Antibody variants against a YbjN domain-containing protein

The starting design is an antibody Fv that sits across several strands and the adjoining loops of a YbjN domain-containing protein from Myxococcota, with its light chain also reaching a helix.

The target sequence is: MPRTAEDVETYLLQLDRRFENDAGTYLVSGGPDAPPIAIRIDPPIVAVRVSIGPVPGDDAHQTKLFRRLLEYNATDLMHASYGIEAGTVVLSAALELENLDMNELEAILSDIDLALARHVPVLHDLALS

The starting design is: VH: EVQLVESGGGLVQPGGSLRLSCAASGFISSNVRLNWVRQAPGKGLEWVSWILEGYELIYYADSVKGRFTISRDNAKNSLSLQMNSLRDEDTAVYYCARSTWDYPGVHMDVWGQGTTVTVSS VL: DIQMTQSPSSVSASVGDRVTITCRASQGIYDSLAWYQQKPGKAPKFLIYAADILESGVPSRFSGSGSGTDFTLTISSLQPEDFATYYCLQQLKPPKTFGGGTKVEIK

Computed backbone of the complex, before any changes:
């Protein structure tokens, strides 16, 4: 069954998530002091993205950070993954819009909520230590 | 404690240009939305523009689109608003404001004191 | 753009009075509405978000209600420091749009 941006908006409301719609991008609250979760509906895809922070400039911090990101991708995340885009660490996921249901969206948001609460403090420390 | 301080207001003729700055104390995250809100004399508040740099999102009100440009200068820890082709209706106090993200909502929680722009011949 | 129609434009009241301000959105905004207080010569002060949640430090005499298109700010017992102009703001989508304001004046 085809889905639209209005269906995604309805799911966010049913999941009790606050958001702002910015020209086709939904900025969803990620919790206390967390960056927003950007959800963009680009049919046939729903793209989910969080900006975590800049990649550190020196090799030693990069090595520790990149190893940890790979470990998190393999062990802690079910639906989302860390990556690097233009010098920024991002957490991202993609969904097919067609036949998207609320459970699929909830699963991705739960992954991201956990990552922001559990991983981000560790990642920030690795980038600075 | 985060503080925002606007500067760059003044008197300018119609068709002229002016650049406003907003200096932030402390840390400026690319994930913090920075806003310009204005208030014409005796009038209400009007959202003008905002930037969320970490997401490459920038928005303008229709009344200023094509004439105003918002930007961040990370070296100066500041937000700017370049205002071109100024009109009488752009006369206002311009406020810089920060939005943060917290559960359960998003709000503008820190405001500067404002800087006055007067467009008059 | 979502238009916010705020009423009344002004109200004259005495200390201790109950004051009610309304805001109507031109389309549904769920509960994505904030209320701000502004005193002359000062920047706006944040009071309420998500239509009915008070910001920390805001006196309990302030309350908000509503969803969809119709919203209300209530001051249950007006105090001297509450004489100000009040604005609603829709925060669902840009441009963020303010109501026209309600000036609460001493009678």
């Amino acid at each position: 069954m085809p889905r639209t941006a209005e269906d995604v908006e309805t799911y966010l409301l049913q999941l009790d998530r606050r958001f702002e719609n910015d020209a086709g991008t939904y900025l969803v609250s990620g919790g206390p002091d967390a960056p927003p979760i950007a959800i963009r509906i680009d049919p046939p895809i729903v793209a989910v993205r969080v900006s975590i922070g800049p990649v550190p400039g020196d090799d030693a911090h990069q090595t520790k950070l990149f190893r940890r990101l790979l470990e998190y991708n393999a062990t802690d995340l079910m639906h989302a993954s860390y990556g690097i885009e233009a010098g920024t660490v991002v957490l991202s996921a993609a969904l097919e819009l067609e036949n998207l249901d609320m459970n699929e969206l909830e699963a991705i948001l739960s992954d991201i909520d956990l990552a922001l609460a559990r991983h981000v403090p560790v990642l920030h420390d690795l980038a600075l230590s | 404690e985060v503080q925002l301080v606007e500067s760059g207001g003044g008197l300018v003729q119609p068709g002229g240009s002016l650049r406003l700055s907003c200096a932030a104390s402390g840390f400026i995250s690319s994930n913090v939305r920075l806003n310009w809100v204005r208030q014409a004399p005796g009038k209400g508040l009007e959202w003008v523009s905002w930037i969320l740099e970490g997401y490459e999102l920038i928005y303008y009100a229709d009344s200023v689109k094509g004439r105003f440009t918002i930007s961040r200068d990370n070296a100066k820890n500041s937000l700017s608003l370049q205002m071109n082709s100024l009109r009488d209706e752009d006369t206002a106090v311009y406020y810089c404001a920060r939005s943060t993200w917290d559960y359960p909502g998003v709000h503008m929680d820190v405001w500067g004191q404002g800087t006055t722009v007067t467009v008059s011949s | 753009d979502i238009q916010m129609t705020q009423s009344p434009s002004s109200v004259s009241a005495s200390v201790g009075d109950r004051v009610t301000i309304t805001c109507r959105a031109s389309q549904g905004i769920y509960d994505s509405l904030a209320w701000y207080q502004q005193k002359p010569g000062k920047a706006p002060k944040f009071l309420i978000y998500a239509a009915d949640i008070l910001e920390s430090g805001v006196p309990s005499r302030f309350s908000g209600s509503g969803s969809g298109t119709d919203f209300t700010l209530t001051i249950s017992s007006l105090q001297p420091e509450d004489f100000a102009t009040y604005y609603c703001l829709q925060q669902l989508k840009p441009p963020k749009t303010f109501g026209g304001g309600t000036k609460v004046e001493i009678k």

All structures and outcomes here are computed, with each effect taken from a comparison of predicted interfaces and none from measurement. Binder residues are marked VH or VL, and numbering is sequential along each chain, not by an antibody scheme.

VH Tyr55 lies against target Pro36, Ala38 and Ser51, while VH Leu52, Leu57 and Trp101 gather around target Leu27. Salt bridges join VH Arg33 to target Glu20 and Asp22, and VL Asp31 to target Arg18. Each step builds on the running best, which is at first this design.

What does VH Tyr103Pro + VL Lys93Arg do in CDR-H3 and CDR-L3? Predicted binding is essentially unchanged, so the start remains the running best. The proline rests on target Gly31 as the tyrosine does, and the arginine trades contact with target Asn21 for a salt bridge to Glu9. The backbone hydrogen bond from VH Asp102 to target Ser29 disappears, so gains and losses may offset each other.

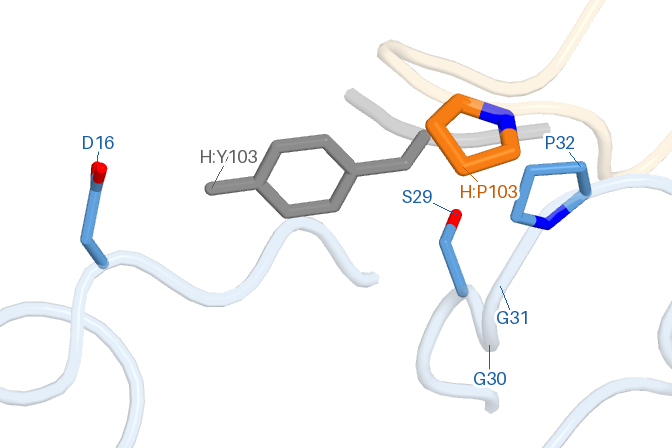
VH Tyr103Pro is shown with the old side chain in gray, the new one in orange, and target Asp16 and Ser29 to Pro32 in blue. Each close-up shows one of several predicted models, with close polar atoms joined by dashes; the discussion ignores those that don't recur across predictions.

How does VH Tyr55Phe fare in CDR-H2? Predicted affinity decreases sharply, and the replacement is dropped. Besides packing, the tyrosine hydrogen-bonds to the backbone of target Pro36 and Ser51. Phenylalanine keeps the ring but lacks the hydroxyl, which suggests that this group is an anchor. The variant cannot be placed reliably on the target, so its contacts are unknown.

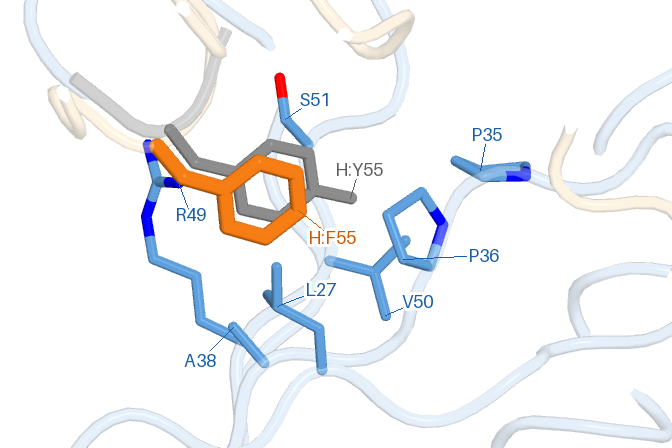
VH Tyr55Phe appears among target residues including Pro36, Ala38 and Ser51.

What follows from reversing a charge with VL Lys93Asp? Predicted binding stays about level, and the lysine is retained. Lysine lies against target Asn21, whereas the shorter aspartate only grazes it. Neither that contact nor the positive charge seems to count for much.

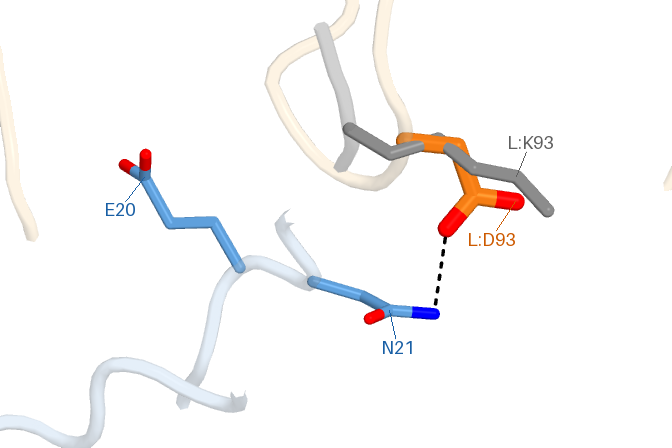
VL Lys93Asp is drawn beside target Glu20 and Asn21.

What is the effect of VH Tyr103Leu? It leaves predicted affinity much the same and is not carried forward. Leucine keeps the contact with target Gly31 and adds Ser29. Elsewhere, VL Lys96 gains a salt bridge to target Asp22, and VH Asp102 loses its bond to target Ser29. An aromatic ring appears unnecessary against this glycine-rich loop.

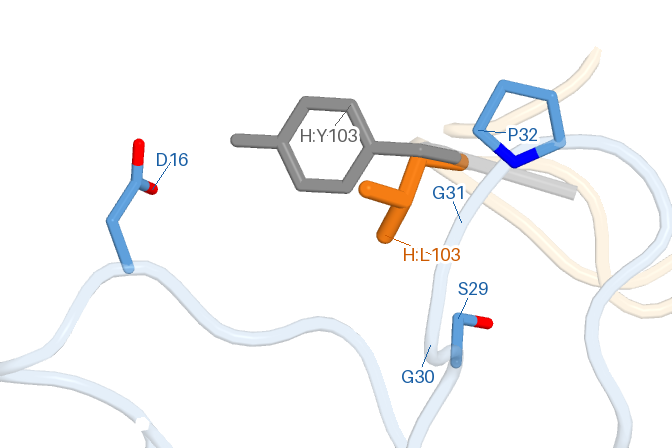
VH Tyr103Leu is shown with target Asp16 and the loop from Ser29 to Pro32.

How does the design respond to VH Gly54Ser in CDR-H2? Predicted binding is effectively unchanged, and glycine stays. Both residues only brush target Arg49 and Ser51, although the bond between VH Asp102 and target Ser29 is again lost. There seems to be room for a small side chain, but the added hydroxyl finds no steady partner.

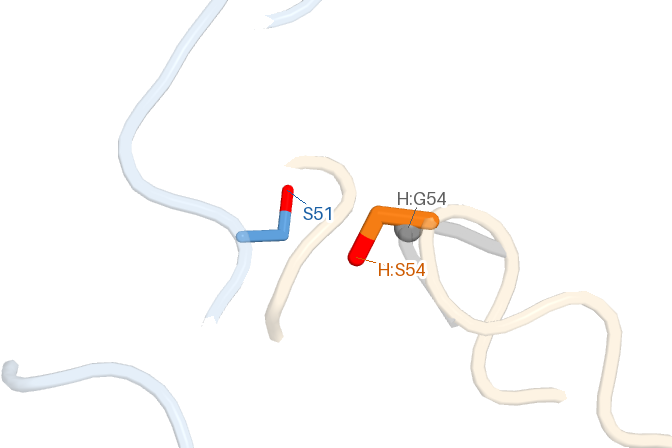
VH Gly54Ser appears next to target Ser51.

What happens with VH Trp50Tyr + VH Tyr55Met, both in CDR-H2? Predicted binding is greatly reduced, and the pair is discarded. In the running best, the tryptophan rests on target Asp22 and the tyrosine bonds to the target backbone, but the variant yields no trustworthy arrangement to compare. Methionine lacks both ring and hydroxyl, which fits the earlier sensitivity at VH position 55, though the share of each replacement cannot be separated.

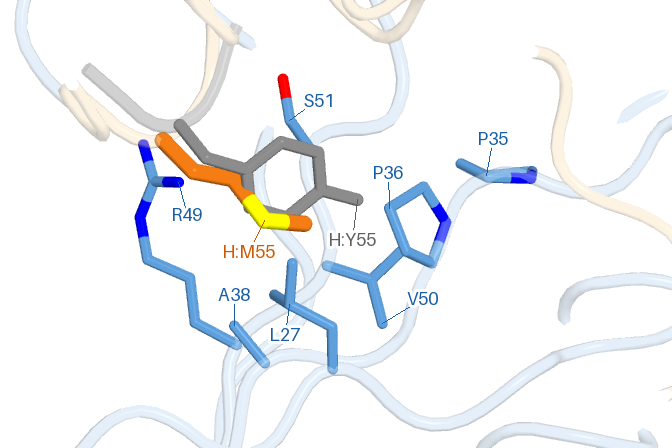
VH Tyr55Met is drawn with target residues including Pro36, Ala38 and Ser51.

Does VL Tyr30Leu in CDR-L1 alter the prediction? Predicted affinity holds roughly steady, so the running best stands. Tyrosine hydrogen-bonds to target Glu9 and lies against Glu9, Leu13 and Phe19, while leucine keeps only Leu13. VH Val106 gains contact with target Glu20, and VH Pro104 loses its backbone bond to target Arg18. The tyrosine's extra contacts appear dispensable.

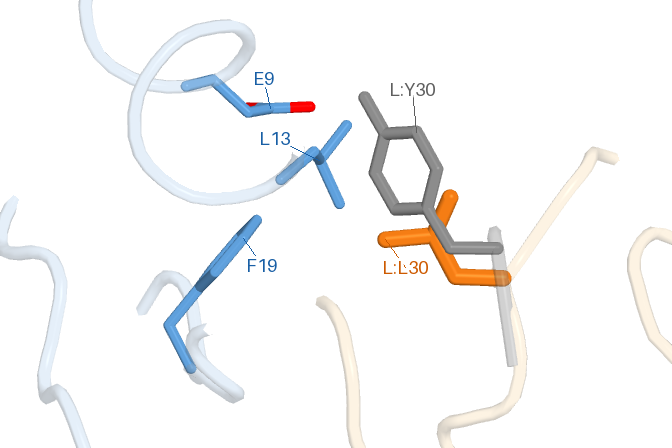
VL Tyr30Leu is shown with target Glu9, Leu13 and Phe19.

What comes of VH Arg33Leu in CDR-H1? Predicted affinity decreases, and arginine is kept. The salt bridges to target Glu20 and Asp22 give way to a glancing contact with Leu27. A short, nonpolar side chain cannot pair with this acidic patch, which probably explains the loss.

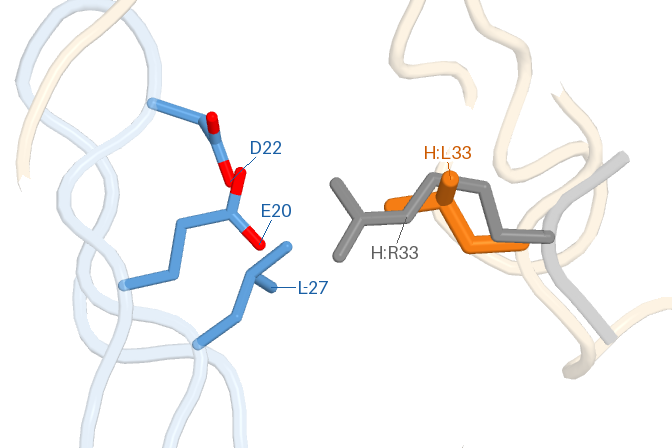
VH Arg33Leu appears with target Glu20, Asp22 and Leu27.

Where does VL Leu92Lys in CDR-L3 leave the design? Predicted binding is about the same, and leucine remains. Packing against target Phe19 is lost, but the backbone-to-backbone hydrogen bond with Asn21 survives, plausibly because it needs no particular side chain. Among other shifts, VH Tyr103 gains bonds to target Asp16 and Ser29, while VH Pro104 loses its bond to target Arg18.

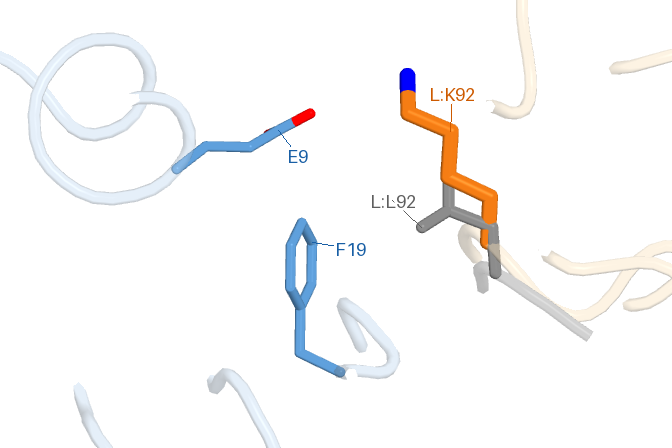
VL Leu92Lys is drawn near target Glu9 and Phe19.

What about introducing a charge with VL Tyr30Arg? There is no clear change in predicted affinity, and the replacement is set aside. Like leucine here, arginine keeps only the contact with target Leu13, and it forms no salt bridge to Glu9. Some contacts with target Arg18 fall away, and VL Pro94 takes over from VL Lys93 against target Asn21. The position seems to tolerate quite different chemistry.

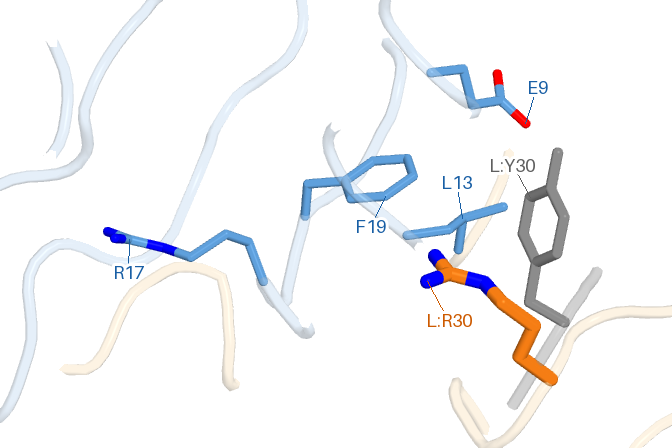
VL Tyr30Arg is shown with target Glu9, Leu13, Arg17 and Phe19.

How does VH Asn31Thr in CDR-H1 compare? Predicted binding is more or less unchanged, so asparagine stays. It touches target Pro35 and hydrogen-bonds to Ser51, whereas threonine only skims Pro36 and Ile52. New contacts elsewhere may compensate, including a backbone bond from VH Gly54 to target Arg49 and packing of VH Val106 against target Glu20.

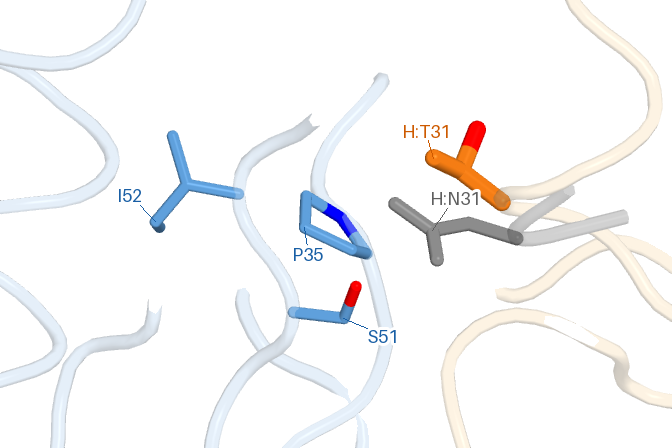
VH Asn31Thr appears beside target Pro35, Ser51 and Ile52.

What does VH Pro104Gly do in CDR-H3? Predicted affinity increases, and this variant becomes the running best. Proline lies against target Arg18 and bonds to it through the backbone, while glycine hardly reaches it. VH Gly54 gains a backbone bond to target Arg49, but that also appears in the previous step without a net benefit. The contacts therefore do not readily explain the result, though removing the rigid proline may let the loop settle more comfortably.

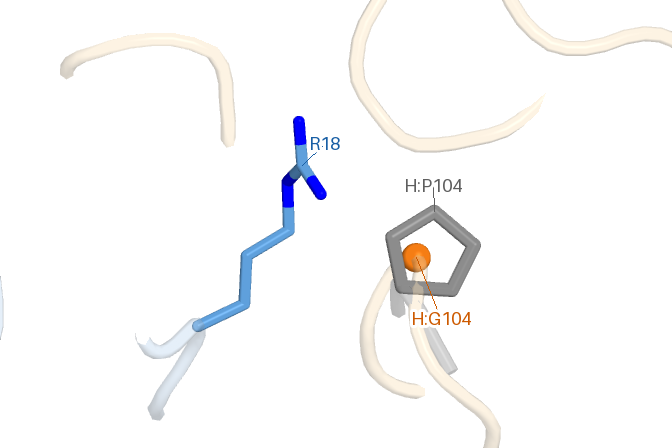
VH Pro104Gly is drawn with target Arg18.

What results from VH Glu56Gly + VL Pro94Thr, in CDR-H2 and CDR-L3? Predicted binding is improved, and both replacements join VH Gly104 in the running best. Where proline only rests against target Asp22, threonine also hydrogen-bonds to it through side chain and backbone, offering a hydroxyl and an amide hydrogen that proline lacks. VH Tyr59 also engages target Asp22, while VL Ala50 and VL Lys96 lose contact with target Arg18 and Glu20, respectively. VH position 56 has no lasting contact before or after. The new bonds are a plausible cause, but neither replacement is tested alone.

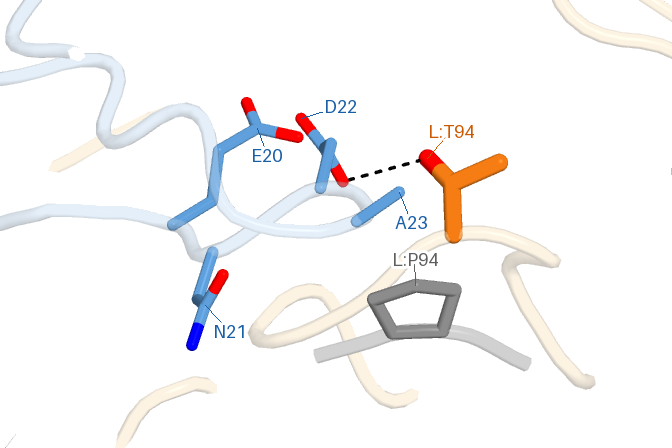
VL Pro94Thr is shown along target Glu20, Asn21, Asp22 and Ala23.

How does VH Asp102Glu + VL Asp31Ser play out in CDR-H3 and CDR-L1? Predicted affinity decreases steeply, and neither replacement is kept. In the running best, VH Asp102 bonds through its backbone to target Ser29, and VL Asp31 pairs with target Arg18. The variant is modelled in a different pose, with the glutamate against target Pro54 and the serine faintly touching target His124 and Ser129. Losing the salt bridge may unsettle the original pose, but the longer side chain at VH position 102 could also be responsible.

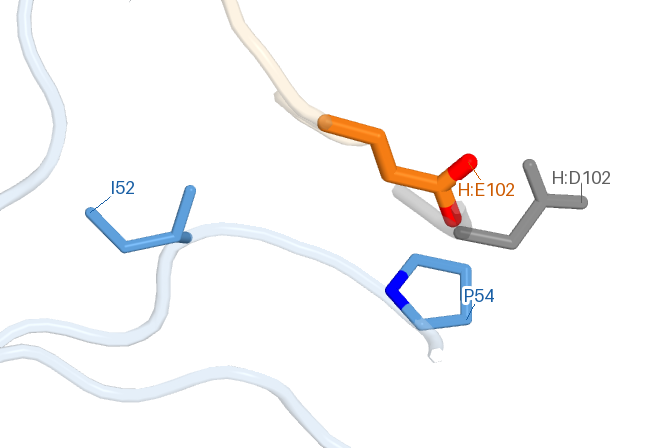
VH Asp102Glu appears near target Ile52 and Pro54, with the old binder laid onto the variant's pose.

What does the design make of VH Gly104Glu in CDR-H3? Predicted binding is improved, giving a new running best. Glycine scarcely meets target Arg18, whereas glutamate has the length and charge to form a salt bridge with it, the likely source of the gain. VH Trp101 also gains a hydrogen bond to target Glu20, and VH Tyr103 a backbone bond to target Gly30. VH Asp102 loses its bond to target Ser29, and VL Tyr30 its packing against target Glu9.

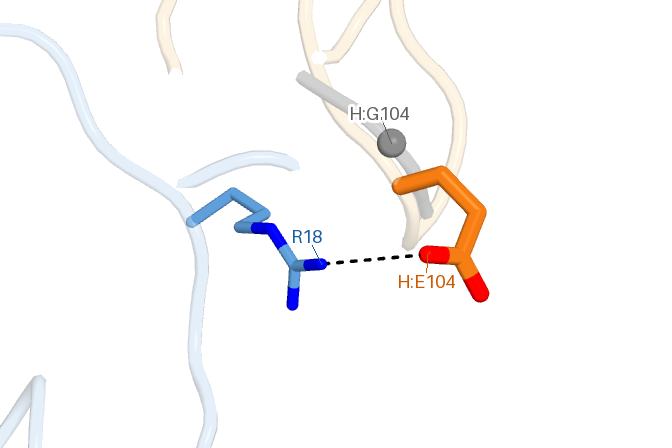
VH Gly104Glu is drawn beside target Arg18.

The best design overall is the start with VH Glu56Gly + VH Pro104Glu + VL Pro94Thr. Its predicted binding is greatly improved over the start, and its interface is modelled with confidence.

Its sequence is: VH: EVQLVESGGGLVQPGGSLRLSCAASGFISSNVRLNWVRQAPGKGLEWVSWILEGYGLIYYADSVKGRFTISRDNAKNSLSLQMNSLRDEDTAVYYCARSTWDYEGVHMDVWGQGTTVTVSS VL: DIQMTQSPSSVSASVGDRVTITCRASQGIYDSLAWYQQKPGKAPKFLIYAADILESGVPSRFSGSGSGTDFTLTISSLQPEDFATYYCLQQLKTPKTFGGGTKVEIK

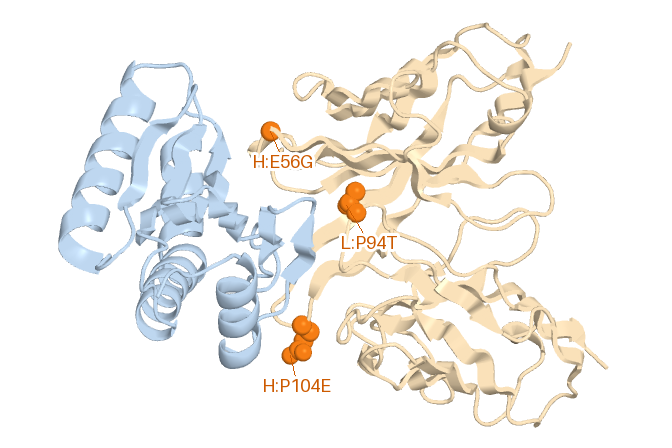
The whole final complex is shown with the target in pale blue, the binder in pale orange, and side chains that differ from the start as orange spheres.

Against this target, the predictions favor tyrosine at VH position 55, with its ring against target Pro36 and Ala38 and its hydroxyl able to reach the backbone. They also favor complementary charges: arginine at VH position 33 for the acidic patch around target Glu20, and glutamate at VH position 104 alongside VL Asp31 for target Arg18. A hydrogen-bonding threonine at VL position 94 appears to suit target Asp22, although its benefit is seen only together with VH Gly56. VH positions 31, 54 and 103 and VL positions 30, 92 and 93 accept the replacements tried with little predicted effect. The changes to avoid are removing the hydroxyl of VH Tyr55, putting a nonpolar residue such as leucine in place of VH Arg33, and combining VH Asp102Glu with VL Asp31Ser.